# Side-chain edits in a minibinder against an Eikenella isochorismatase-like protein

The target is an isochorismatase-like domain-containing protein from Eikenella.

Target sequence: MKKTVLLVIDTQQALLDMGAYRGAEMLGAIGRMLLAARTHGREVIYVRHNEADSPFAPNSHGWQIAAAVAPQVGEKVVDKWYNSAFRGTDLLDYLRGNGVERLVVVGMMTEYCVEATVRAASDLGFEVILPEGANSTLDNGRWSAKELYEHHNFDIMRGRFAAMPSVDETVALLSD

Starting binder sequence: SFEEFEELIDDKEERKIFIDYEFVYKDADLSDEEKKKLLKYFLDYLEQQGGSNSSKKLKEFLKK

Backbone model:
């Protein structure tokens, strides 16, 4: 079986406070996958976005990973300052040093940090699993969050950069 | 249960966080063991925040 990591991207309070599209459902999906991964010995890695003079300023309220899906003691947290979780971080070296072959990618935001990371992971040779309903985004003033979510997941990423199983199928995969 | 656990949380802000935590999982079809794991995760969260009086009571509750 491929060595698999659950990668939780930028699930931080600032984005949830702004009213993420189906945010409660997304958190529930992530929580179910966390429970499966932890129960069956799959590693969980968190990515946390940092940006000075913003709601993502280190140690601010908005910067905190949401309590419902918070890291447990001993789980790796990768701090980043760019969209891709790989840029300027130790993530790639860590994943390859541990023989990781497959990433289950969840979190926020669909068309920014999630997509940047999914596209990069695909180009780097990882198998990418992007579970339906486990990522989300915000209205951007021109497009609704629903439109962005559907376009970026179903028209761009699915089948090109990631497989998109259901949350139930992904829980089963993490429990295997 | 989640309700019994909630009753033991003395701090109003911690209780509010727990209510939001519980809401996230309200529609999940969780076994008793899965619920217990989630309560342990919440306790770990509280201890990471500095180990309140609520965390001591919650530890005793989870030993049952």
């Amino acid at each position: 079986m491929k060595k698999t990591v659950l990668l939780v991207i930028d699930t931080q309070q600032a984005l949830l406070d702004m009213g993420a599209y189906r945010g409660a459902e997304m958190l529930g999906a992530i929580g179910r996958m966390l429970l499966a991964a932890r129960t069956h010995g799959r590693e969980v890695i968190y990515v946390r976005h940092n940006e000075a003079d913003s709601p993502f300023a280190p140690n601010s309220h908005g910067w905190q990973i949401a309590a419902a899906v918070a890291p447990q003691v001993g789980e790796k947290v990768v701090d980043k300052w760019y969209n891709s979780a790989f840029r300027g971080t130790d993530l790639l070296d860590y994943l390859r040093g541990n023989g990781v072959e497959r990433l289950v990618v969840v979190g926020m935001m669909t068309e920014y940090c999630v997509e940047a990371t999914v596209r990069a992971a695909s180009d780097l040779g990882f198998e990418v699993i992007l579970p339906e309903g486990a990522n989300s985004t915000l209205d951007n003033g021109r497009w609704s969050a629903k439109e962005l979510y559907e376009h970026h997941n179903f028209d761009i990423m699915r089948g090109r950069f990631a497989a998109m199983p259901s949350v139930d199928e992904t829980v089963a995969l993490l429990s295997d | 249960s989640f309700e019994e656990f909630e009753e033991l949380i003395d701090d109003k802000e911690e209780r509010k966080i727990f209510i939001d935590y519980e809401f996230v999982y309200k529609d999940a079809d969780l076994s008793d063991e899965e619920k217990k794991k989630l309560l342990k995760y919440f306790l770990d969260y509280l201890e990471q925040q500095g180990g309140s009086n609520s965390s001591k009571k919650l530890k005793e509750f989870l030993k049952k």

All structures and binding effects described here are inferred by computation, not observed in an experiment.

## Step 1. Glutamate 34 to methionine

The binder's Glu34, in helix 3, rests against target Leu35. Changing it to methionine is predicted to impair binding, so the starting design remains the incumbent. The variant has no reliable pose, but a greasier partner for the leucine apparently is not enough.

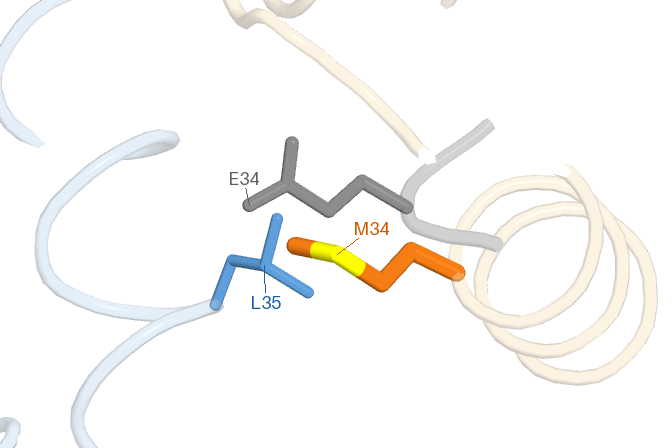
Binder glutamate 34 (gray) to methionine (orange), with target Leu35 in blue. Only one of the repeated predictions is pictured each time, with dashes for its possible hydrogen bonds; a bond that most other predictions lack is treated as absent in the text.

## Step 2. Tyrosine 45 to lysine

Further along helix 3, lysine replaces Tyr45, which covers target Ala67 and Ala70. The result is a far poorer predicted binder, and its placement is uncertain. A flexible, charged chain is probably a bad substitute for a ring over these small, nonpolar loop residues.

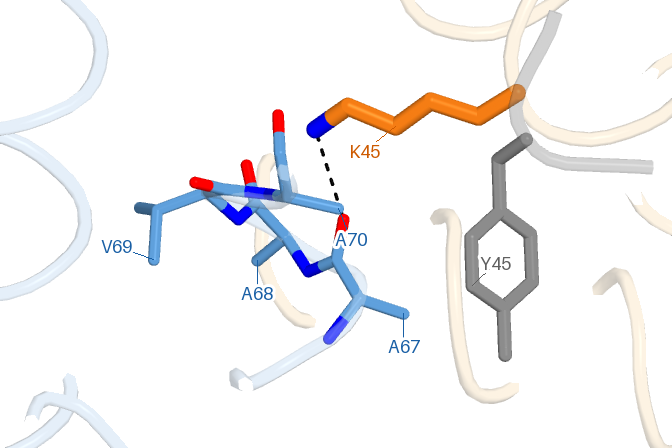
Binder tyrosine 45 to lysine, with target Ala67, Ala68, Val69 and Ala70.

## Step 3. Tyrosine 21 to valine

Binder Tyr21 reaches the same target loop from helix 2, touching Ala67 and Ala68. Valine here is predicted to impair binding severely. No dependable pose emerges, though valine may simply be too short to reach the alanines.

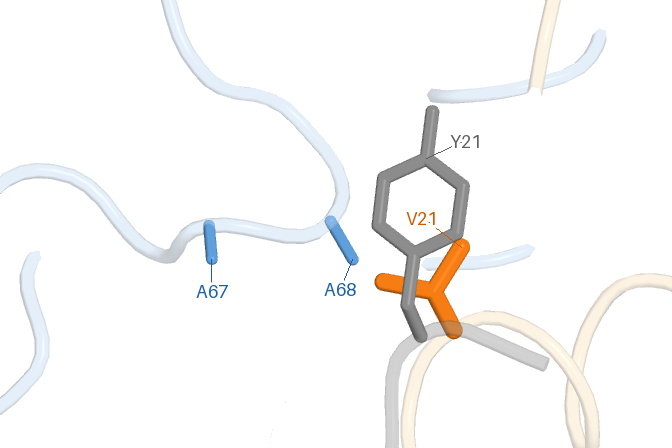
Binder tyrosine 21 to valine, overlaid on the earlier pose, with target Ala67 and Ala68.

## Step 4. Phenylalanine 23 to asparagine

Phe23, in binder helix 2, only grazes target Ala24. Asparagine in its place is predicted to improve binding, and this variant becomes the incumbent.

Asn23 makes no lasting contact with the target. Elsewhere, binder Tyr25 gains a hydrogen bond to the backbone of target Gly31, while binder Val24 leaves target Ala68. Binder Lys37 loses both its packing against target Leu35 and its hydrogen bond to target Thr39. These shifts do not explain the gain; perhaps a polar residue suits a position where the ring had little to cover.

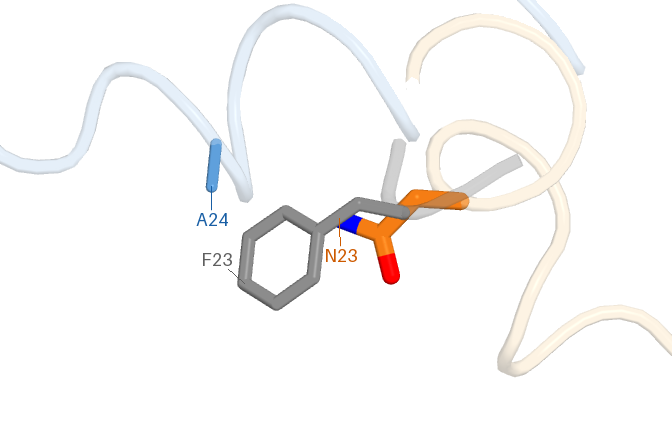
Binder phenylalanine 23 to asparagine, with target Ala24.

## Step 5. Tyrosine 25 to glutamate

In the incumbent's helix 2, Tyr25 lies against target Gly31 and hydrogen-bonds to its backbone. Glutamate gives a much poorer predicted binder that cannot be placed with confidence. Glycine leaves a flat patch on a helix, which a ring likely covers well and where a carboxylate would be costly to bury.

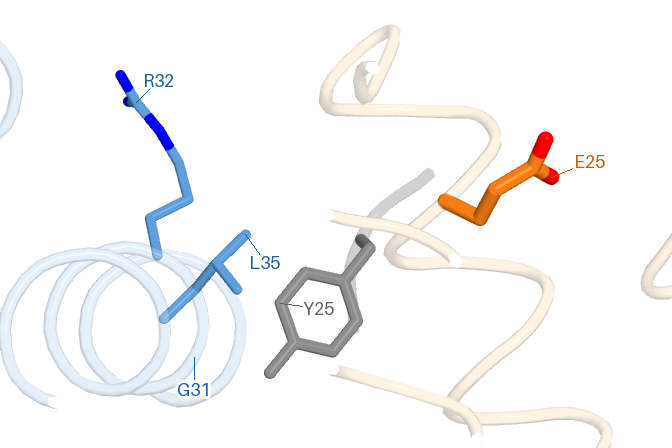
Binder tyrosine 25 to glutamate, overlaid on the earlier pose, with target Gly31, Arg32 and Leu35.

## Step 6. Glutamate 34 to serine

Binder Glu34, still against target Leu35, is now shortened to serine. The edit is predicted to impair binding greatly and leaves the pose unresolved. Serine probably falls short of the leucine, and it also favors a helix less than glutamate does.

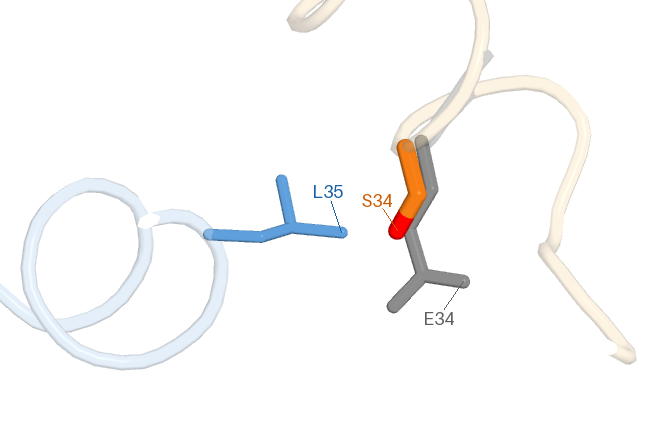
Binder glutamate 34 to serine, overlaid on the earlier pose, with target Leu35.

## Step 7. Alanine 28 to glycine

Ala28, in the loop between binder helices 2 and 3, just brushes target Arg32. With glycine there, the design is a far poorer predicted binder and has no settled pose. So light a contact hardly accounts for that, and added flexibility in the loop may contribute.

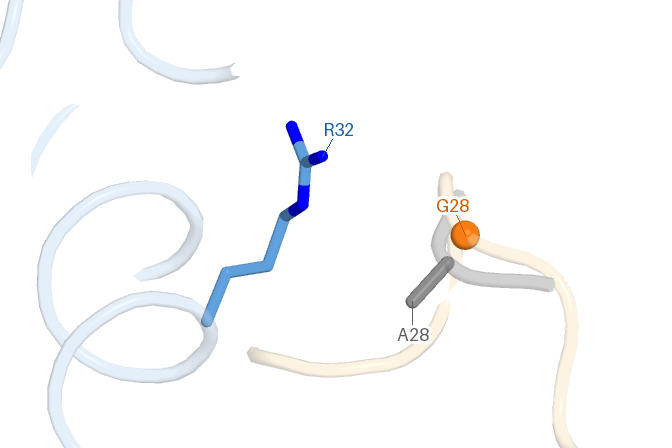
Binder alanine 28 to glycine, overlaid on the earlier pose, with target Arg32.

## Step 8. Glutamate 34 to isoleucine

Isoleucine takes the place of binder Glu34 beside target Leu35. This is predicted to impair binding sharply, with no trustworthy pose to inspect. Taken with methionine and serine, it suggests that the position prefers a long, unbranched, helix-friendly chain, ideally with a charged tip. Methionine comes closest and suffers least, although against a different incumbent.

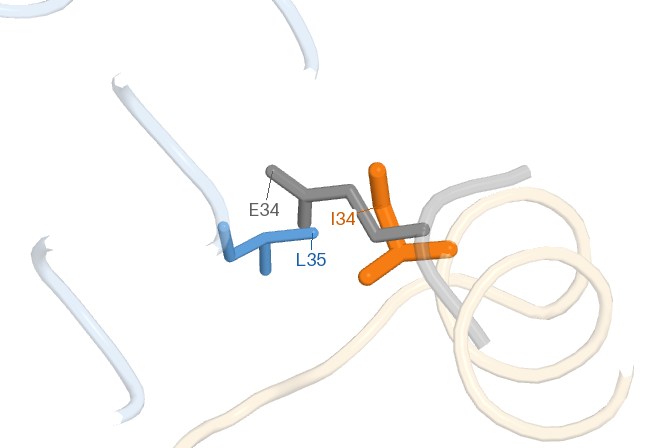
Binder glutamate 34 to isoleucine, with target Leu35.

## Step 9. Tyrosine 41 to lysine

Tyr41, midway along binder helix 3, packs against target Arg38 and Gln72 and has a backbone hydrogen bond to the latter. The lysine variant is a much poorer predicted binder, with no clear docking arrangement. Losing the ring and bringing a positive charge near the arginine could both be responsible.

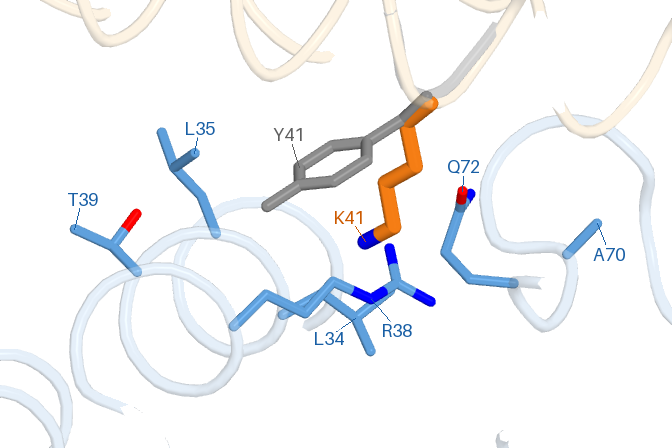
Binder tyrosine 41 to lysine, overlaid on the earlier pose, with target Leu34, Leu35, Arg38, Thr39, Ala70 and Gln72.

## Step 10. Tyrosine 41 to asparagine

The same tyrosine, against target Arg38 and Gln72, is changed to neutral asparagine. This edit is predicted to impair binding heavily, and the pose is again uncertain. Charge repulsion cannot explain both results, so the missing aromatic surface is the likelier shared cause.

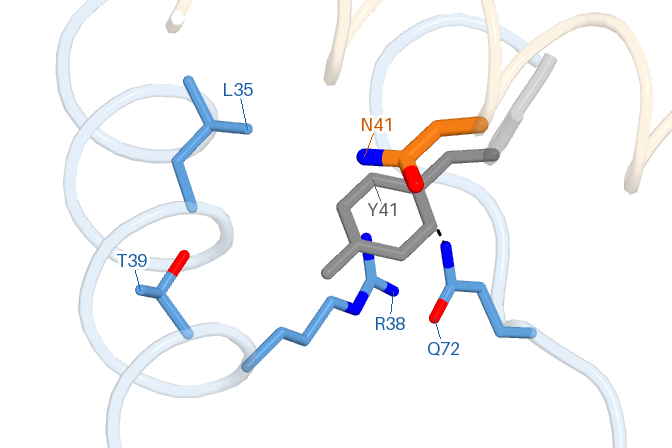
Binder tyrosine 41 to asparagine, with target Leu35, Arg38, Thr39 and Gln72.

## Step 11. Alanine 28 to leucine

In the binder's loop, leucine replaces Ala28 and its glancing contact with target Arg32. The variant is a far better predicted binder and takes over as the incumbent.

Leu28 packs against target Gly28 and Arg32, plausibly filling the space over the glycine and lying along the arginine's aliphatic stem. Binder Tyr21 and Val24 pick up contacts with target Ala67 and Ala68, respectively. Binder Tyr25 moves its hydrogen bond from the target backbone at Gly31 to that at Ala68, and binder Tyr41 gives up its backbone bond to target Gln72.

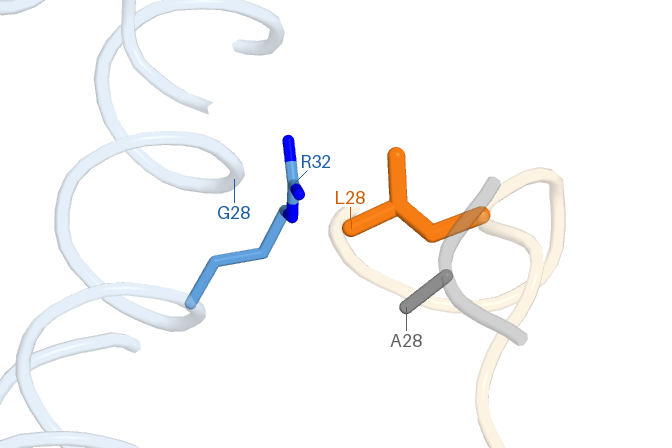
Binder alanine 28 to leucine, with target Gly28 and Arg32.

## Step 12. Tyrosine 25 to isoleucine

Binder Tyr25 now covers target Gly31 and hydrogen-bonds to the backbone of target Ala68. Swapping it for isoleucine is predicted to impair binding severely, and no convincing pose is found. Since neither a charged nor an aliphatic replacement serves, the site probably wants a flat ring carrying a hydrogen-bond donor.

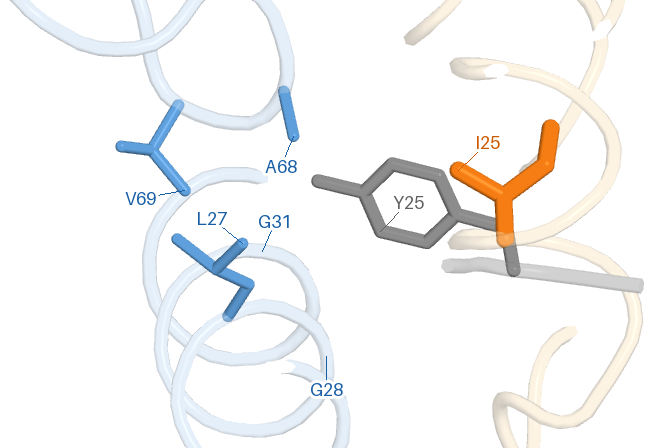
Binder tyrosine 25 to isoleucine, overlaid on the earlier pose, with target Leu27, Gly28, Gly31, Ala68 and Val69.

## Step 13. Serine 1 to methionine

Ser1, at the binder's amino terminus, has no persistent contact with the target. Methionine there is predicted to improve binding and is carried forward in the new incumbent. Met1 has no steady partner on the target either, so the contacts offer no explanation.

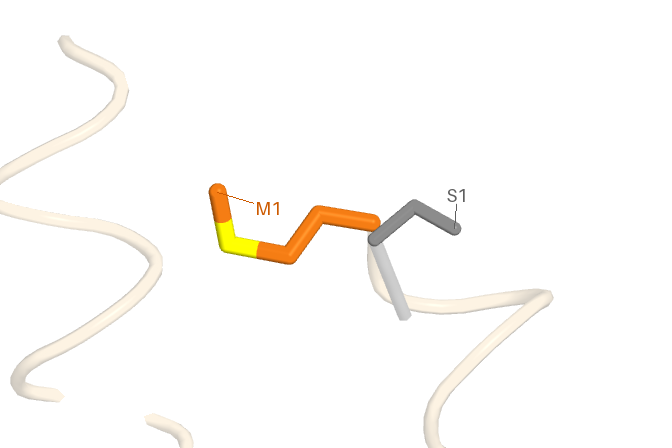
Binder serine 1 to methionine, with no target residue near enough to draw.

## Step 14. Valine 24 to leucine

Val24, in binder helix 2, sits against target Leu27 and Ala68. Enlarging it to leucine yields a far poorer predicted binder.

Leu24 keeps those partners and adds target Gly28, which binder Leu28 no longer touches. Binder Tyr21 loses target Ala67, and binder Tyr25 loses its hydrogen bond to target Ala68. In helix 3, Tyr41 regains its backbone bond to target Gln72 and Asp44 packs against target Val73. The extra bulk seems to wedge helix 2 out of its close fit.

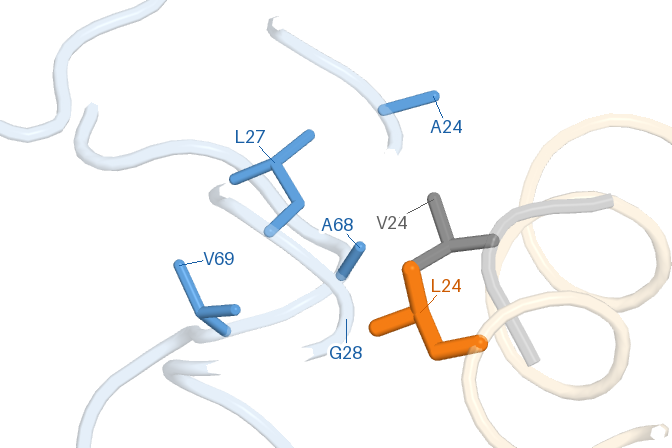
Binder valine 24 to leucine, with target Ala24, Leu27, Gly28, Ala68 and Val69.

## Step 15. Tyrosine 41 to alanine

The incumbent's Tyr41 spans target Leu35, Arg38 and Gln72. Trimming it to alanine is predicted to impair binding greatly. The variant's position on the target is unclear, but as with lisine-sized and smaller replacements before it, the lost ring is the probable cause.

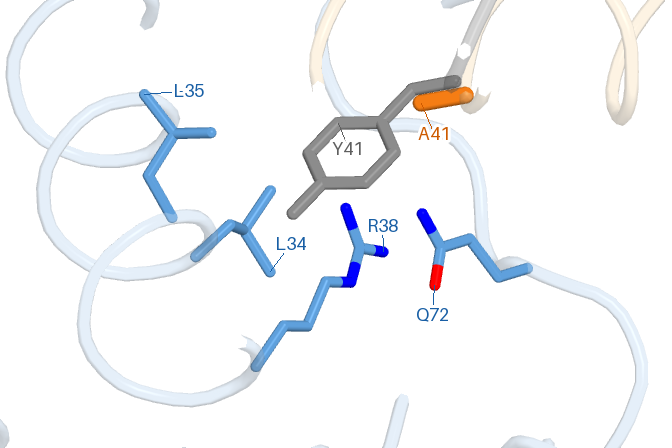
Binder tyrosine 41 to alanine, with target Leu34, Leu35, Arg38 and Gln72.

## Step 16. Leucine 38 to tryptophan

Leu38, in binder helix 3, meets target Leu35. Tryptophan makes this a much poorer predicted binder, lacking a well-defined pose. The indole may be too large for the space between the binder and target helices.

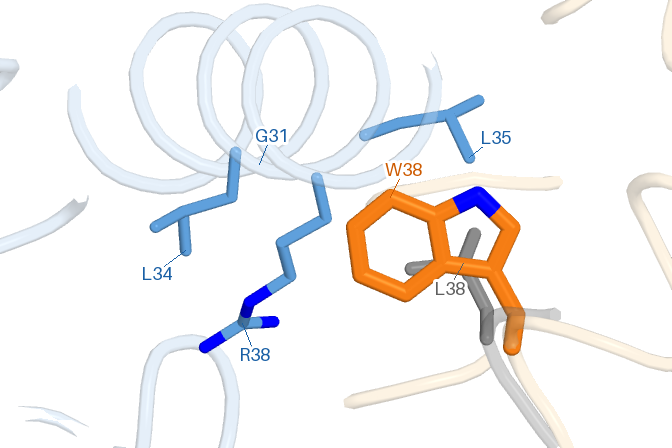
Binder leucine 38 to tryptophan, with target Gly31, Leu34, Leu35 and Arg38.

## Step 17. Tyrosine 45 to asparagine

Binder Tyr45, lying over target Ala67 and Ala70, becomes asparagine. The edit is predicted to impair binding sharply, and the incumbent stands.

Asn45 leaves the alanines and hydrogen-bonds to target Gln72. Binder Asp44 loses its packing against that glutamine and its bond to the backbone of target Val73, while binder Gln48 loses its bond to the backbone of target Pro71. Together with the lysine result, this suggests that the ring seats this end of helix 3 on the target loop.

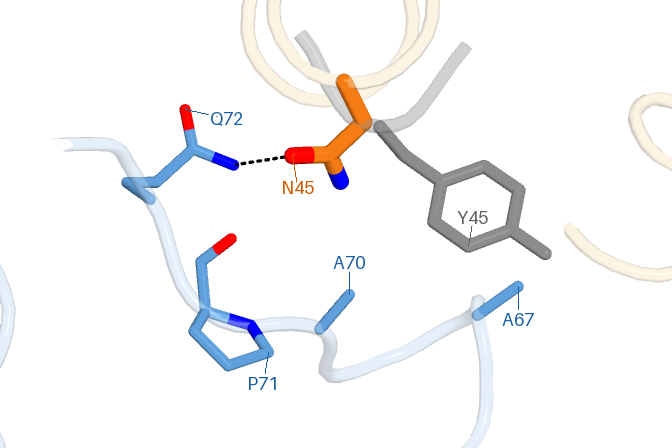
Binder tyrosine 45 to asparagine, with target Ala67, Ala70, Pro71 and Gln72.

## What this target wants from a binder

The best design of the series combines serine 1 to methionine, phenylalanine 23 to asparagine and alanine 28 to leucine. It is a far better predicted binder than the start, with a confidently modelled interface.

Final binder sequence: MFEEFEELIDDKEERKIFIDYENVYKDLDLSDEEKKKLLKYFLDYLEQQGGSNSSKKLKEFLKK

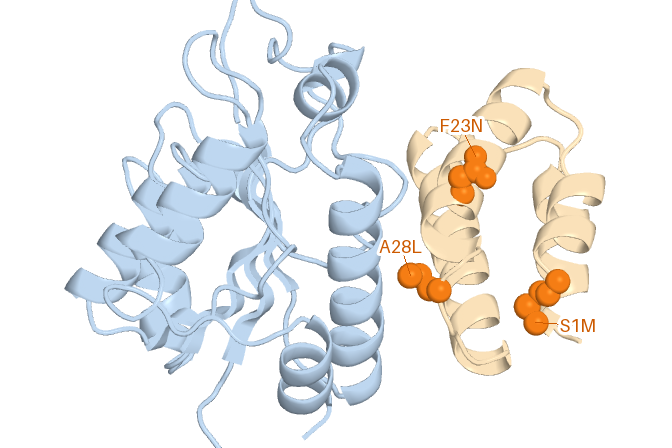
The final complex, with the target pale blue, the binder pale orange and side chains that differ from the start as orange spheres.

The predictions favor tyrosines over the target's small residues: binder Tyr21 on Ala67 and Ala68, binder Tyr45 on Ala67 and Ala70, and binder Tyr25 on Gly31, with a hydrogen bond to the backbone of target Ala68. They also favor binder Tyr41 across target Leu35, Arg38 and Gln72, and leucine at binder position 28 against target Gly28 and Arg32.

Around these, the preferred binder keeps a compact Val24 and surrounds target Leu35 with its own Glu34, Lys37 and Leu38. In the model, binder Lys37 hydrogen-bonds to target Thr39, and binder Asp44 and Gln48 to the target loop from Pro71 to Val73, though no edit tests these directly. Binder Asn23 and Met1 are favored without steady target contacts.

The predictions argue against trading the interface tyrosines for nonaromatic residues, enlarging binder positions 24 or 38, putting glycine at binder position 28, or replacing binder Glu34 with a small or hydrophobic side chain.